# Mutations in a nanobody designed against a Photobacterium ganghwense SH3 domain-containing protein

The target was an SH3 domain-containing protein from Photobacterium ganghwense.

Target sequence: MKLYKVTRQHRSEYPHPIHFAKGATLFVGEEYQGQEEWHNWFYCRTEDGAAGWVPEQIFKRITNDTAIALKSYTARELNVDEGDTLYGSTRMNGWIWCEFPNCSNKVETSGWVPIDNLTDACTLTQC

Starting nanobody, numbered sequentially along its chain: EVQLVESGGGLVQAGGSLRLSCAASGSISREFPMGWYRQAPGKQRVVVASISYEGYTDYSNSVKGRFTISRDNAKNTVYLQMNSLKPEDTAVYYCWLKVIIDLKYWGQGTQVTVSS

A model of the two together, with the target as the first chain:
């Protein structure tokens, strides 16, 4: 894990984001079709009906339309304010999975944050 | 490419209502979240409301109970019904559409002015 400082606030723009555990059954829909370099994302649904875009490396297809989750995954974004300090771990496509350090009074303590909203807190001036 | 066109802003007395609309057009406009920001004079742009393709909604605390977001997926259009308007709701309201990650589109904004 690395330490990050929030340079610009982020607010989640995805109500009711998809989430599932390793081994969950996924129904796999269309592949993202855009001009960006963001290929290999698929619009998936869980058995309980939650939906969202999922990177291909998260699942293994069983049929054209179904897959098994290889990893737990969520599209949840973390609400953060300028000046907040976060632990960051996994990076995925311009996002970092972040956690508030030892904060028990927050509703959500972890989620995805855009890398452009963060700076490495372990700079020469801080480390 | 995606283009967003807002309409429905204007001047209204406190306690009044307005309905904003935002039509999205372009090469891709499917299963994306849509929503509204607003920016009051001298303030940061803040989230007002969002809606998923499936119809799940979220609202800022300042507008809960007064504003309703809805969408028409066939027309790729999002609406914001604003009731019980207050002078502090005065702002430029921006529609947005979120593509998978870092890419968002937003419109030019529509002015809402609430007089006391």
């Amino acid at each position: 894990m690395k330490l990050y400082k929030v340079t610009r606030q982020h607010r989640s723009e995805y109500p009711h984001p998809i989430h599932f555990a390793k081994g969950a059954t996924l129904f796999v829909g269309e592949e993202y079709q855009g001009q960006e370099e963001w290929h290999n994302w698929f619009y998936c649904r869980t058995e309980d009906g939650a939906a969202g875009w999922v990177p291909e490396q998260i699942f293994k297809r069983i049929t054209n339309d179904t897959a098994i989750a290889l990893k737990s995954y969520t599209a949840r974004e973390l609400n953060v304010d300028e000046g907040d300090t976060l632990y960051g771990s996994t990076r995925m496509n311009g996002w970092i999975w972040c956690e508030f350090p030892n904060c028990s009074n927050k509703v959500e303590t972890s989620g995805w944050v855009p890398i452009d909203n963060l700076t490495d807190a372990c700079t020469l001036t801080q480390c | 490419e995606v283009q967003l066109v807002e309409s429905g802003g204007g001047l209204v007395q406190a306690g009044g209502s307005l309905r904003l609309s935002c039509a999205a057009s372009g090469s891709i406009s499917r299963e994306f979240p849509m929503g509204w920001y607003r920016q009051a004079p001298g303030k940061q742009r803040v989230v007002v409301a969002s809606i998923s393709y499936e119809g799940y909604t979220d609202y800022s605390n300042s507008v809960k109970g007064r504003f309703t977001i809805s969408r028409d997926n066939a027309k790729n259009t999002v609406y914001l019904q604003m009731n019980s308007l207050k002078p502090e709701d005065t702002a430029v309201y921006y529609c947005w559409l979120k593509v998978i990650i870092d890419l968002k589109y937003w419109g030019q904004g529509t002015q809402v002015t609430v007089s006391s």

All structures and outcomes described here were computational predictions about the interface, not measurements.

## Trial 1. Lysine at 53 and asparagine at 102

The starting binder received lysine in place of Tyr53 in CDR2 and asparagine in place of Asp102 in CDR3. Tyr53 had grazed target Tyr43, and Asp102 had hydrogen-bonded to target Trp95. Computed binding went down sharply, and the starting design remained the running best. The variant could not be placed reliably on the target, and the effects of the two mutations could not be separated.

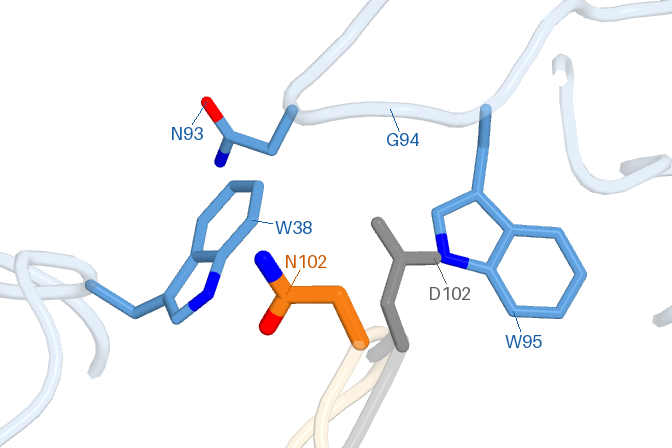
Asparagine (orange) in place of Asp102 (gray), with the variant overlaid on the earlier pose beside target Trp38, Asn93 and Trp95 (blue). Only one of the repeated predictions is pictured each time, with dashes for its possible hydrogen bonds; only those that persist from model to model count as bonds in the text.

## Trial 2. Phenylalanine at 52

This trial put phenylalanine in place of Ser52, a CDR2 residue in marginal contact with target Pro15. The mutation was predicted to be severely damaging and was dropped. No dependable binding arrangement emerged, possibly because an aromatic ring needed more room than the small serine had occupied.

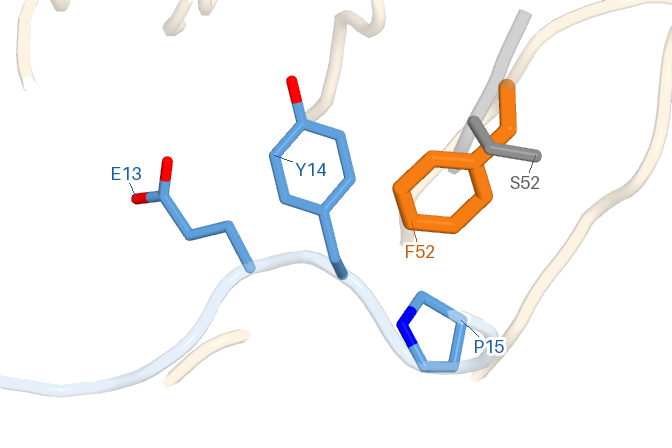
Phenylalanine in place of Ser52, near target Glu13, Tyr14 and Pro15.

## Trial 3. Arginine at 31

CDR1 received arginine in place of Glu31. The glutamate had rested against target Tyr43 and Trp53, with a backbone hydrogen bond to Trp53, and lay near the similarly charged target Glu30. The variant was predicted to bind more tightly and became the running best.

Arg31 kept the aromatic contacts and the backbone bond while forming a salt bridge with Glu30. Turning a repulsion into an attraction probably explained the gain, apparently outweighing the new proximity of like charges between Arg31 and target Arg45.

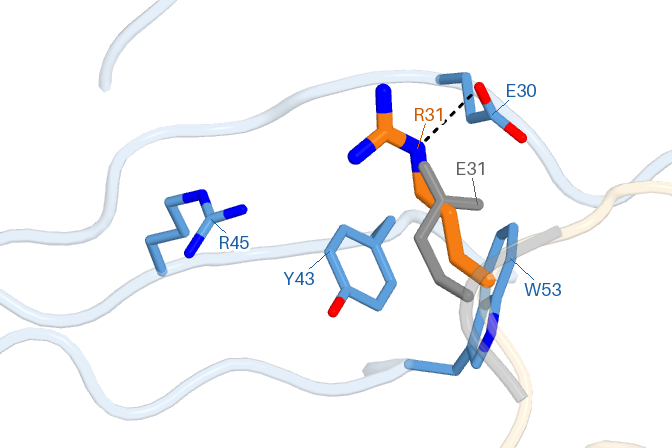
Arginine in place of Glu31, among target Glu30, Tyr43, Arg45 and Trp53.

## Trial 4. Tryptophan at 33 and lysine at 96

Tryptophan in place of Pro33 in CDR1 was combined with lysine in place of Trp96 in CDR3. The original residues had lain against target Tyr14 and Glu13, respectively. This variant was expected to be a much weaker binder than the running best and was discarded. It yielded no trustworthy model of the complex. Crowding at position 33 or loss of aromatic packing at 96 could each have contributed.

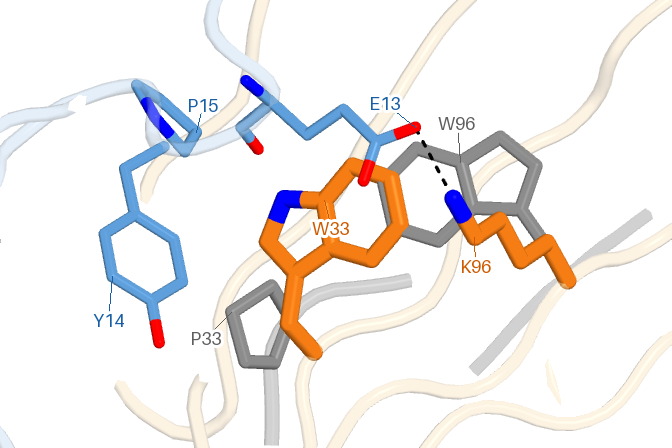
Tryptophan in place of Pro33 and lysine in place of Trp96, with target Glu13, Tyr14 and Pro15.

## Trial 5. Lysine at 28

Lysine was introduced in place of Ile28, a CDR1 residue that had brushed target Tyr32 and Gln33. Computed binding was essentially unchanged, and the running best stood. Lys28 settled against Gln33, but binder Ser29 lost its backbone-to-backbone hydrogen bond with that residue, and binder Glu54 lost its salt bridge to target Arg45. The gain and losses may have cancelled out.

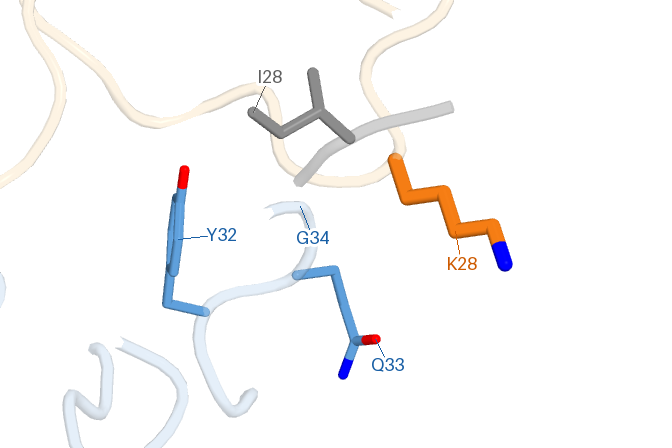
Lysine in place of Ile28, beside target Tyr32, Gln33 and Gly34.

## Trial 6. Glycine at 33 and aspartate at 101

The mutations were glycine in place of Pro33 in CDR1 and aspartate in place of Ile101 in CDR3. In the running best, Pro33 had leaned on target Tyr14, while Ile101 only skimmed target Asn93 and Trp95. The pair was predicted to be damaging and was not kept.

Gly33 scarcely reached Tyr14, and Asp101 lay against Trp95. CDR2 gained contacts with target Tyr14 and Pro15, but binder Ser29 lost its hydrogen bonds to target Glu30 and Gln33. A more flexible CDR1 and a charge placed in aromatic surroundings were both plausible costs, although neither was tested alone.

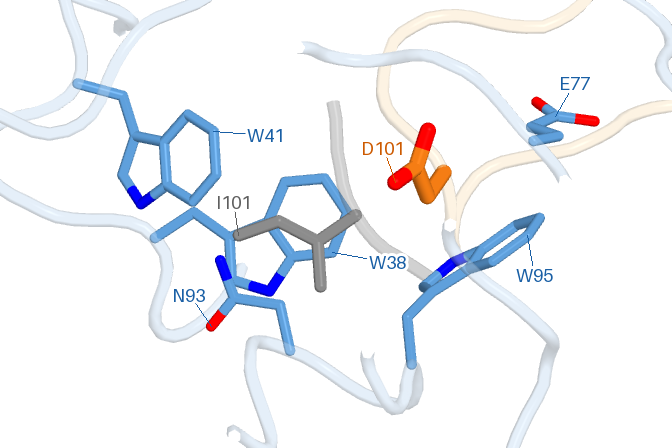
Aspartate in place of Ile101, with target Trp38, Trp41, Glu77, Asn93 and Trp95.

## Trial 7. Tyrosine at 52

CDR2 received tyrosine in place of Ser52, which had only lightly touched target Pro15. The variant was predicted to bind far more weakly and was set aside. Its position on the target was uncertain, as with phenylalanine. Together, the two trials suggested that this site could not accommodate a large ring, even one that retained a hydroxyl group.

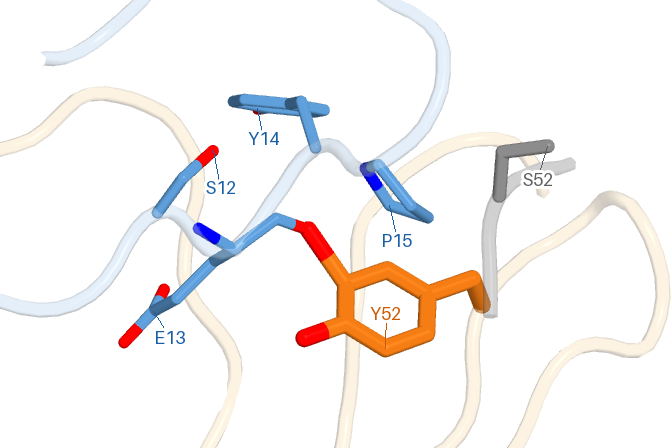
Tyrosine in place of Ser52, alongside the target stretch from Ser12 to Pro15.

## Trial 8. Leucine at 29

This trial tested leucine in place of Ser29 in CDR1. The serine had hydrogen-bonded to target Glu30 and the backbone of target Gln33, and had also touched target Trp53. Computed binding went down, so serine was retained.

Leu29 made no consistent contact with the target, and the salt bridge between binder Glu54 and target Arg45 disappeared. Being larger and lacking a hydroxyl, leucine probably could not sustain this polar attachment.

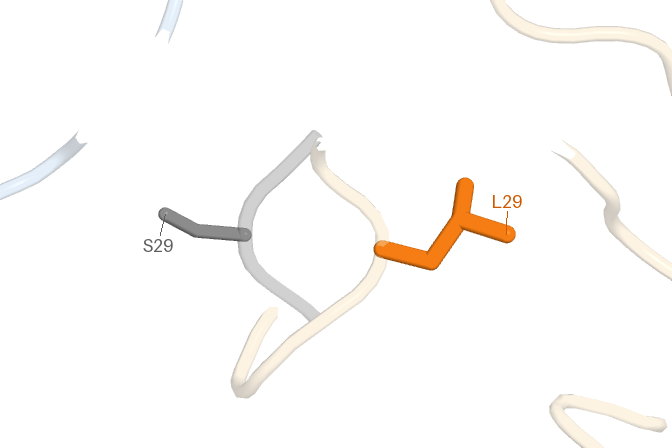
Leucine in place of Ser29, with the earlier binder overlaid on the new pose and no target residue near enough to be drawn.

## Trial 9. Glutamine at 101

Glutamine was put in place of Ile101, the CDR3 residue in glancing contact with target Asn93 and Trp95. The mutation was predicted to be tolerated without a clear benefit, and it was not carried forward.

Gln101 rested against target Trp38 and hydrogen-bonded to it. However, binder Ser29 lost its bonds to target Gln33, and binder Glu54 its salt bridge to target Arg45, which may have offset the local gain.

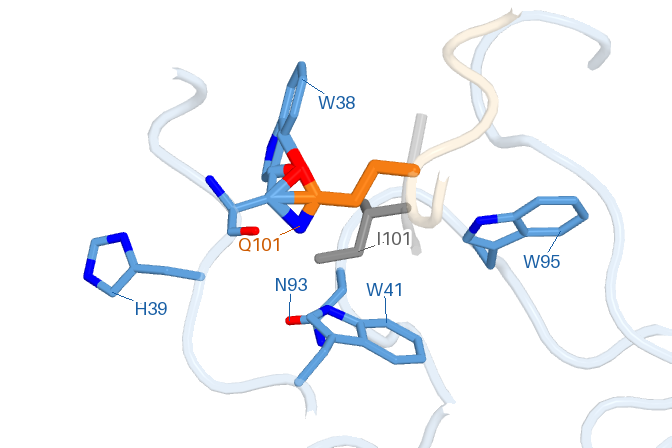
Glutamine in place of Ile101, near target Trp38, Trp41, Asn93 and Trp95.

## Trial 10. Threonine at 101

The same CDR3 site received threonine in place of Ile101, again replacing a side chain that hardly reached target Asn93 and Trp95. This mutation was predicted to be advantageous and joined Arg31 in the running best.

Thr101 lay against target Glu36 and Trp38. Binder Tyr37, Ser52 and Asp58 gained packing with target Glu13, Tyr14 and Pro15, respectively, although binder Glu54 lost its salt bridge. Since glutamine had also reached Trp38 without benefit, the gain may have come from the smaller threonine letting the wider interface settle.

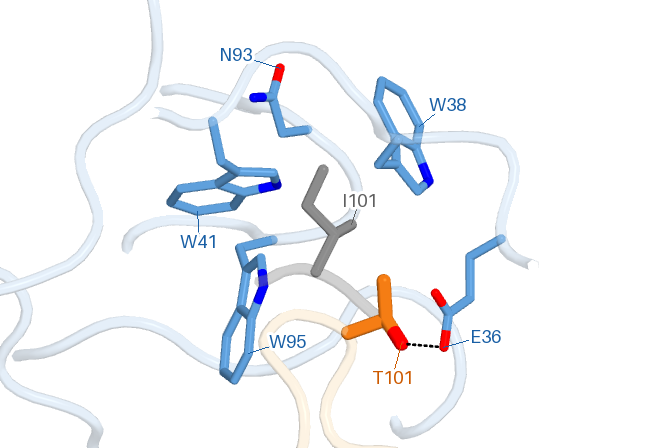
Threonine in place of Ile101, with target Glu36, Trp38, Trp41 and Trp95.

## Trial 11. Alanine at 33

Alanine was tested in place of Pro33, the CDR1 residue resting on target Tyr14. Computed binding went down steeply, and proline stayed in the running best.

Ala33 still touched Tyr14, and the binder gained contacts with target Gln9, Arg11 and Pro15. Within CDR1, however, Ser29, Arg31 and Phe32 lost packing against target Trp53, Glu30 and Tyr32, respectively. Proline's rigid ring probably held the loop in shape, an interpretation consistent with both earlier variants that replaced it.

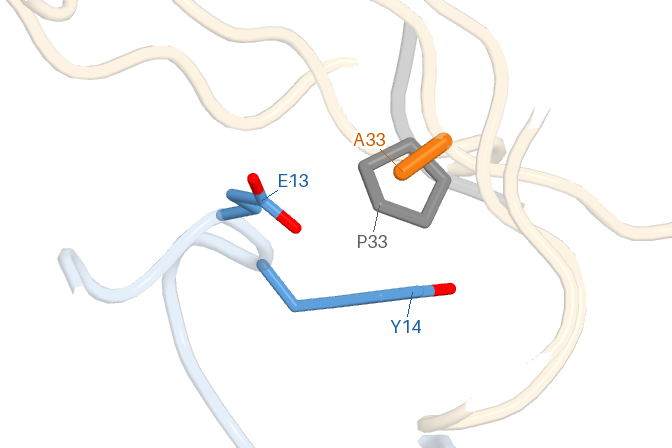
Alanine in place of Pro33, beside target Glu13 and Tyr14.

## Trial 12. Phenylalanine at 51

CDR2 received phenylalanine in place of Ile51, which had made only faint contact with target Pro15. The result was expected to be a far weaker binder and was not retained. No reliable complex was available to explain the loss. This position usually faces into the nanobody fold, so the larger ring may have distorted CDR2.

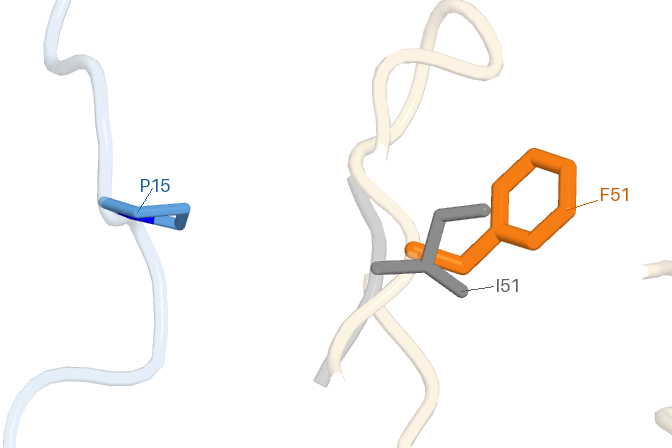
Phenylalanine in place of Ile51, near target Pro15.

## Trial 13. Arginine at 98

This trial put arginine in place of Lys98 in CDR3. The lysine had formed salt bridges with target Glu13 and Glu77 and a hydrogen bond to the backbone of target Arg11. The variant was predicted to bind about as tightly as the running best, which was kept.

Arg98 retained the Glu77 bridge and touched target Tyr14 but gave up the lysine's other bonds. Elsewhere, binder Pro33 gained packing while Tyr37, Ser52 and Thr101 lost some. Preserving a positive charge in this acidic region may have been sufficient.

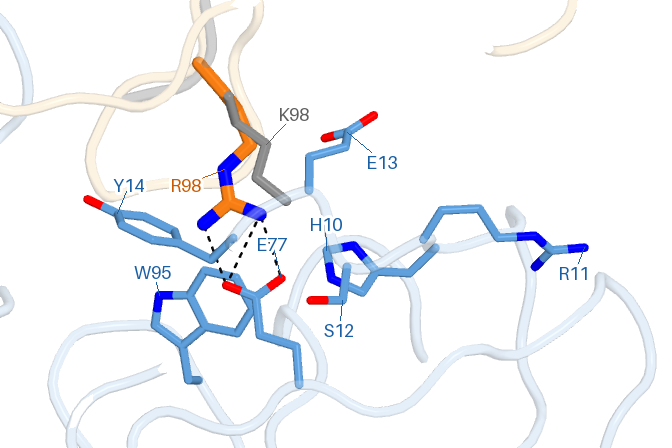
Arginine in place of Lys98, among target Arg11, Glu13, Tyr14 and Glu77.

## Trial 14. Phenylalanine at 54

Phenylalanine was introduced in place of Glu54 in CDR2. The glutamate had hydrogen-bonded to target Tyr43 and lain against both that ring and target Ala51. Predicted to be highly damaging, the mutation was discarded. The binder could not be positioned with confidence, so the missing hydrogen bond and the added bulk remained only possible explanations.

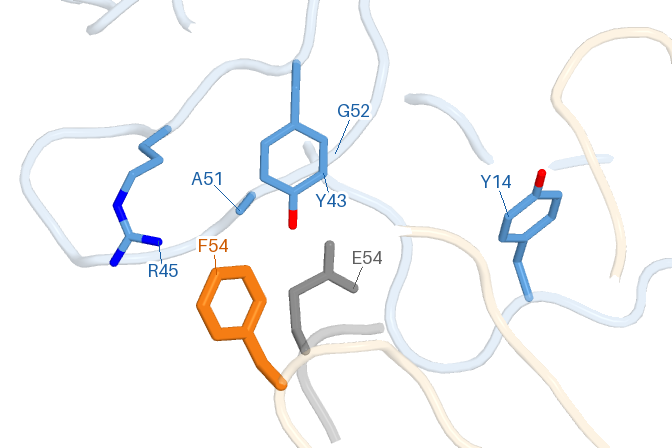
Phenylalanine in place of Glu54, with target Tyr14, Tyr43, Arg45 and Ala51.

## Trial 15. Leucine at 100

CDR3 received leucine in place of Ile100, which had nestled among target Tyr32, Trp41 and Trp53 and made a backbone hydrogen bond to target Trp95. The variant was predicted to bind much more weakly, and isoleucine was retained.

Leu100 touched the same three rings and also target Trp38, but the backbone bond was absent. Binder Thr101 traded contact with target Glu36 for Asn93, and binder Asp102 lost a hydrogen bond to target His10. Because the two side chains share size and hydrophobicity, isoleucine's branching next to the backbone probably mattered for the shape of CDR3.

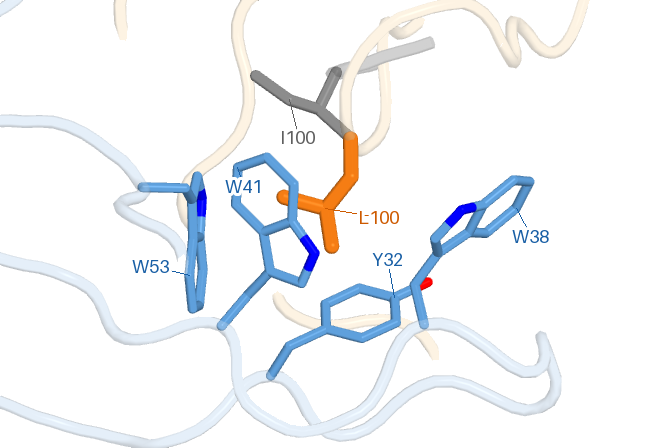
Leucine in place of Ile100, among target Tyr32, Trp38, Trp41 and Trp53.

## Trial 16. Glycine at 50

Glycine was put in place of Ser50, a CDR2 residue lying against target Pro15. Computed binding went down, leaving the running best unchanged. Gly50 had no stable target contact, and binder Tyr37, Ser52 and Tyr56 lost packing with target Glu13, Tyr14 and Pro15, respectively. The small serine side chain therefore seemed to support the fit along this whole target loop.

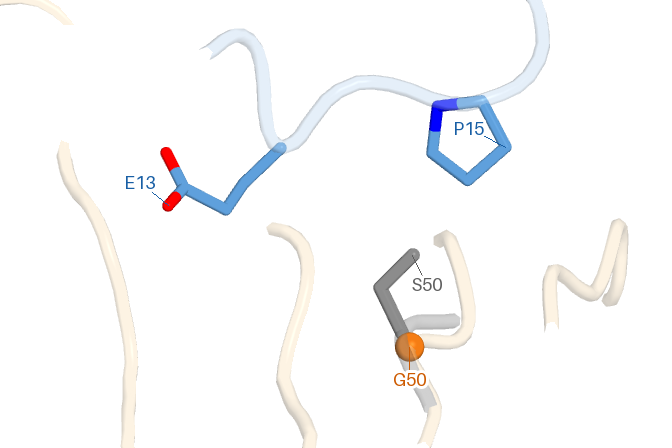
Glycine in place of Ser50, near target Glu13 and Pro15.

## Trial 17. Phenylalanine at 101 and valine at 103

Two CDR3 mutations were combined: phenylalanine in place of Thr101 and valine in place of Leu103. Thr101 had rested against target Glu36 and Trp38, whereas Leu103 had just grazed Glu36. The variant was expected to be a stronger binder and became the running best.

The binder shifted on the target. Phe101 engaged target Trp38, Trp41, Ala75, Met92, Trp95 and Trp112, and Val103 met target Glu13. Binder Ile100 and Asp102 gained contact with Trp38, and binder Lys98 with target Tyr14. In exchange, Ile100 lost its backbone bond to Trp95, and binder Tyr37 and Ser52 lost some packing. Filling a tryptophan-rich hydrophobic pocket with an aromatic ring was a plausible source of the gain, but neither mutation was tested alone.

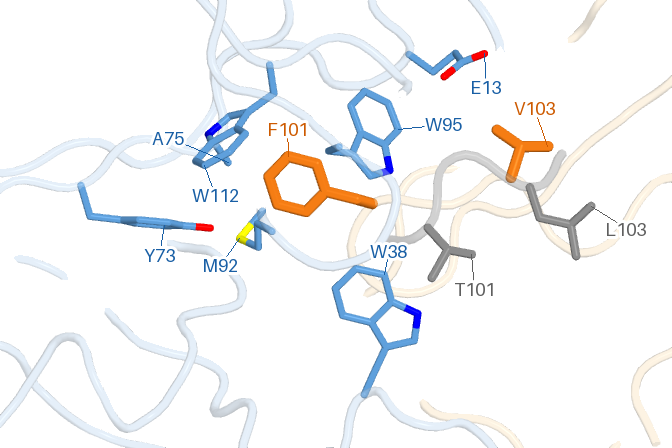
Phenylalanine in place of Thr101 and valine in place of Leu103, with target Glu13, Trp38, Ala75, Met92, Trp95 and Trp112.

## The final design and what the target favored

The best design overall came from trial 17. It differed from the starting nanobody by carrying Arg31, Phe101 and Val103, and was predicted to bind far more tightly, with a confidently modelled interface.

Final sequence: EVQLVESGGGLVQAGGSLRLSCAASGSISRRFPMGWYRQAPGKQRVVVASISYEGYTDYSNSVKGRFTISRDNAKNTVYLQMNSLKPEDTAVYYCWLKVIFDVKYWGQGTQVTVSS

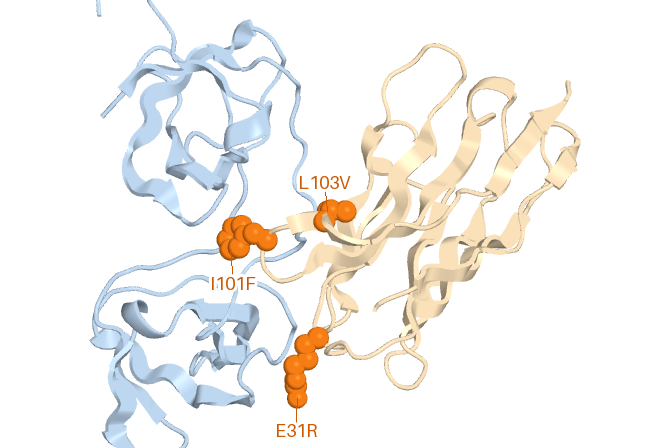
The whole final complex, with the target pale blue, the binder pale orange and the side chains that differ from the start as orange spheres.

The predictions favored a binder whose CDR3 presented well-fitted hydrophobic side chains to the target's aromatic residues: isoleucine at 100 and phenylalanine at 101, the latter together with valine at 103. They also favored positive charges facing acidic sites, with arginine at 31 opposite target Glu30 and either lysine or arginine at 98 opposite target Glu77. CDR1 fared best with a hydrogen-bonding serine at 29 and a rigid proline at 33. CDR2 fared best with small serines at 50 and 52 beside target Pro15 and a glutamate at 54 bonding to target Tyr43.

The modelled results argued against aromatic rings at binder positions 51, 52 and 54, a negative charge at 31, leucine at 29, glycine at 50 and replacing Pro33. At position 100, even the conservative change to leucine was strongly disfavored, suggesting that this target required a particular shape as well as hydrophobicity.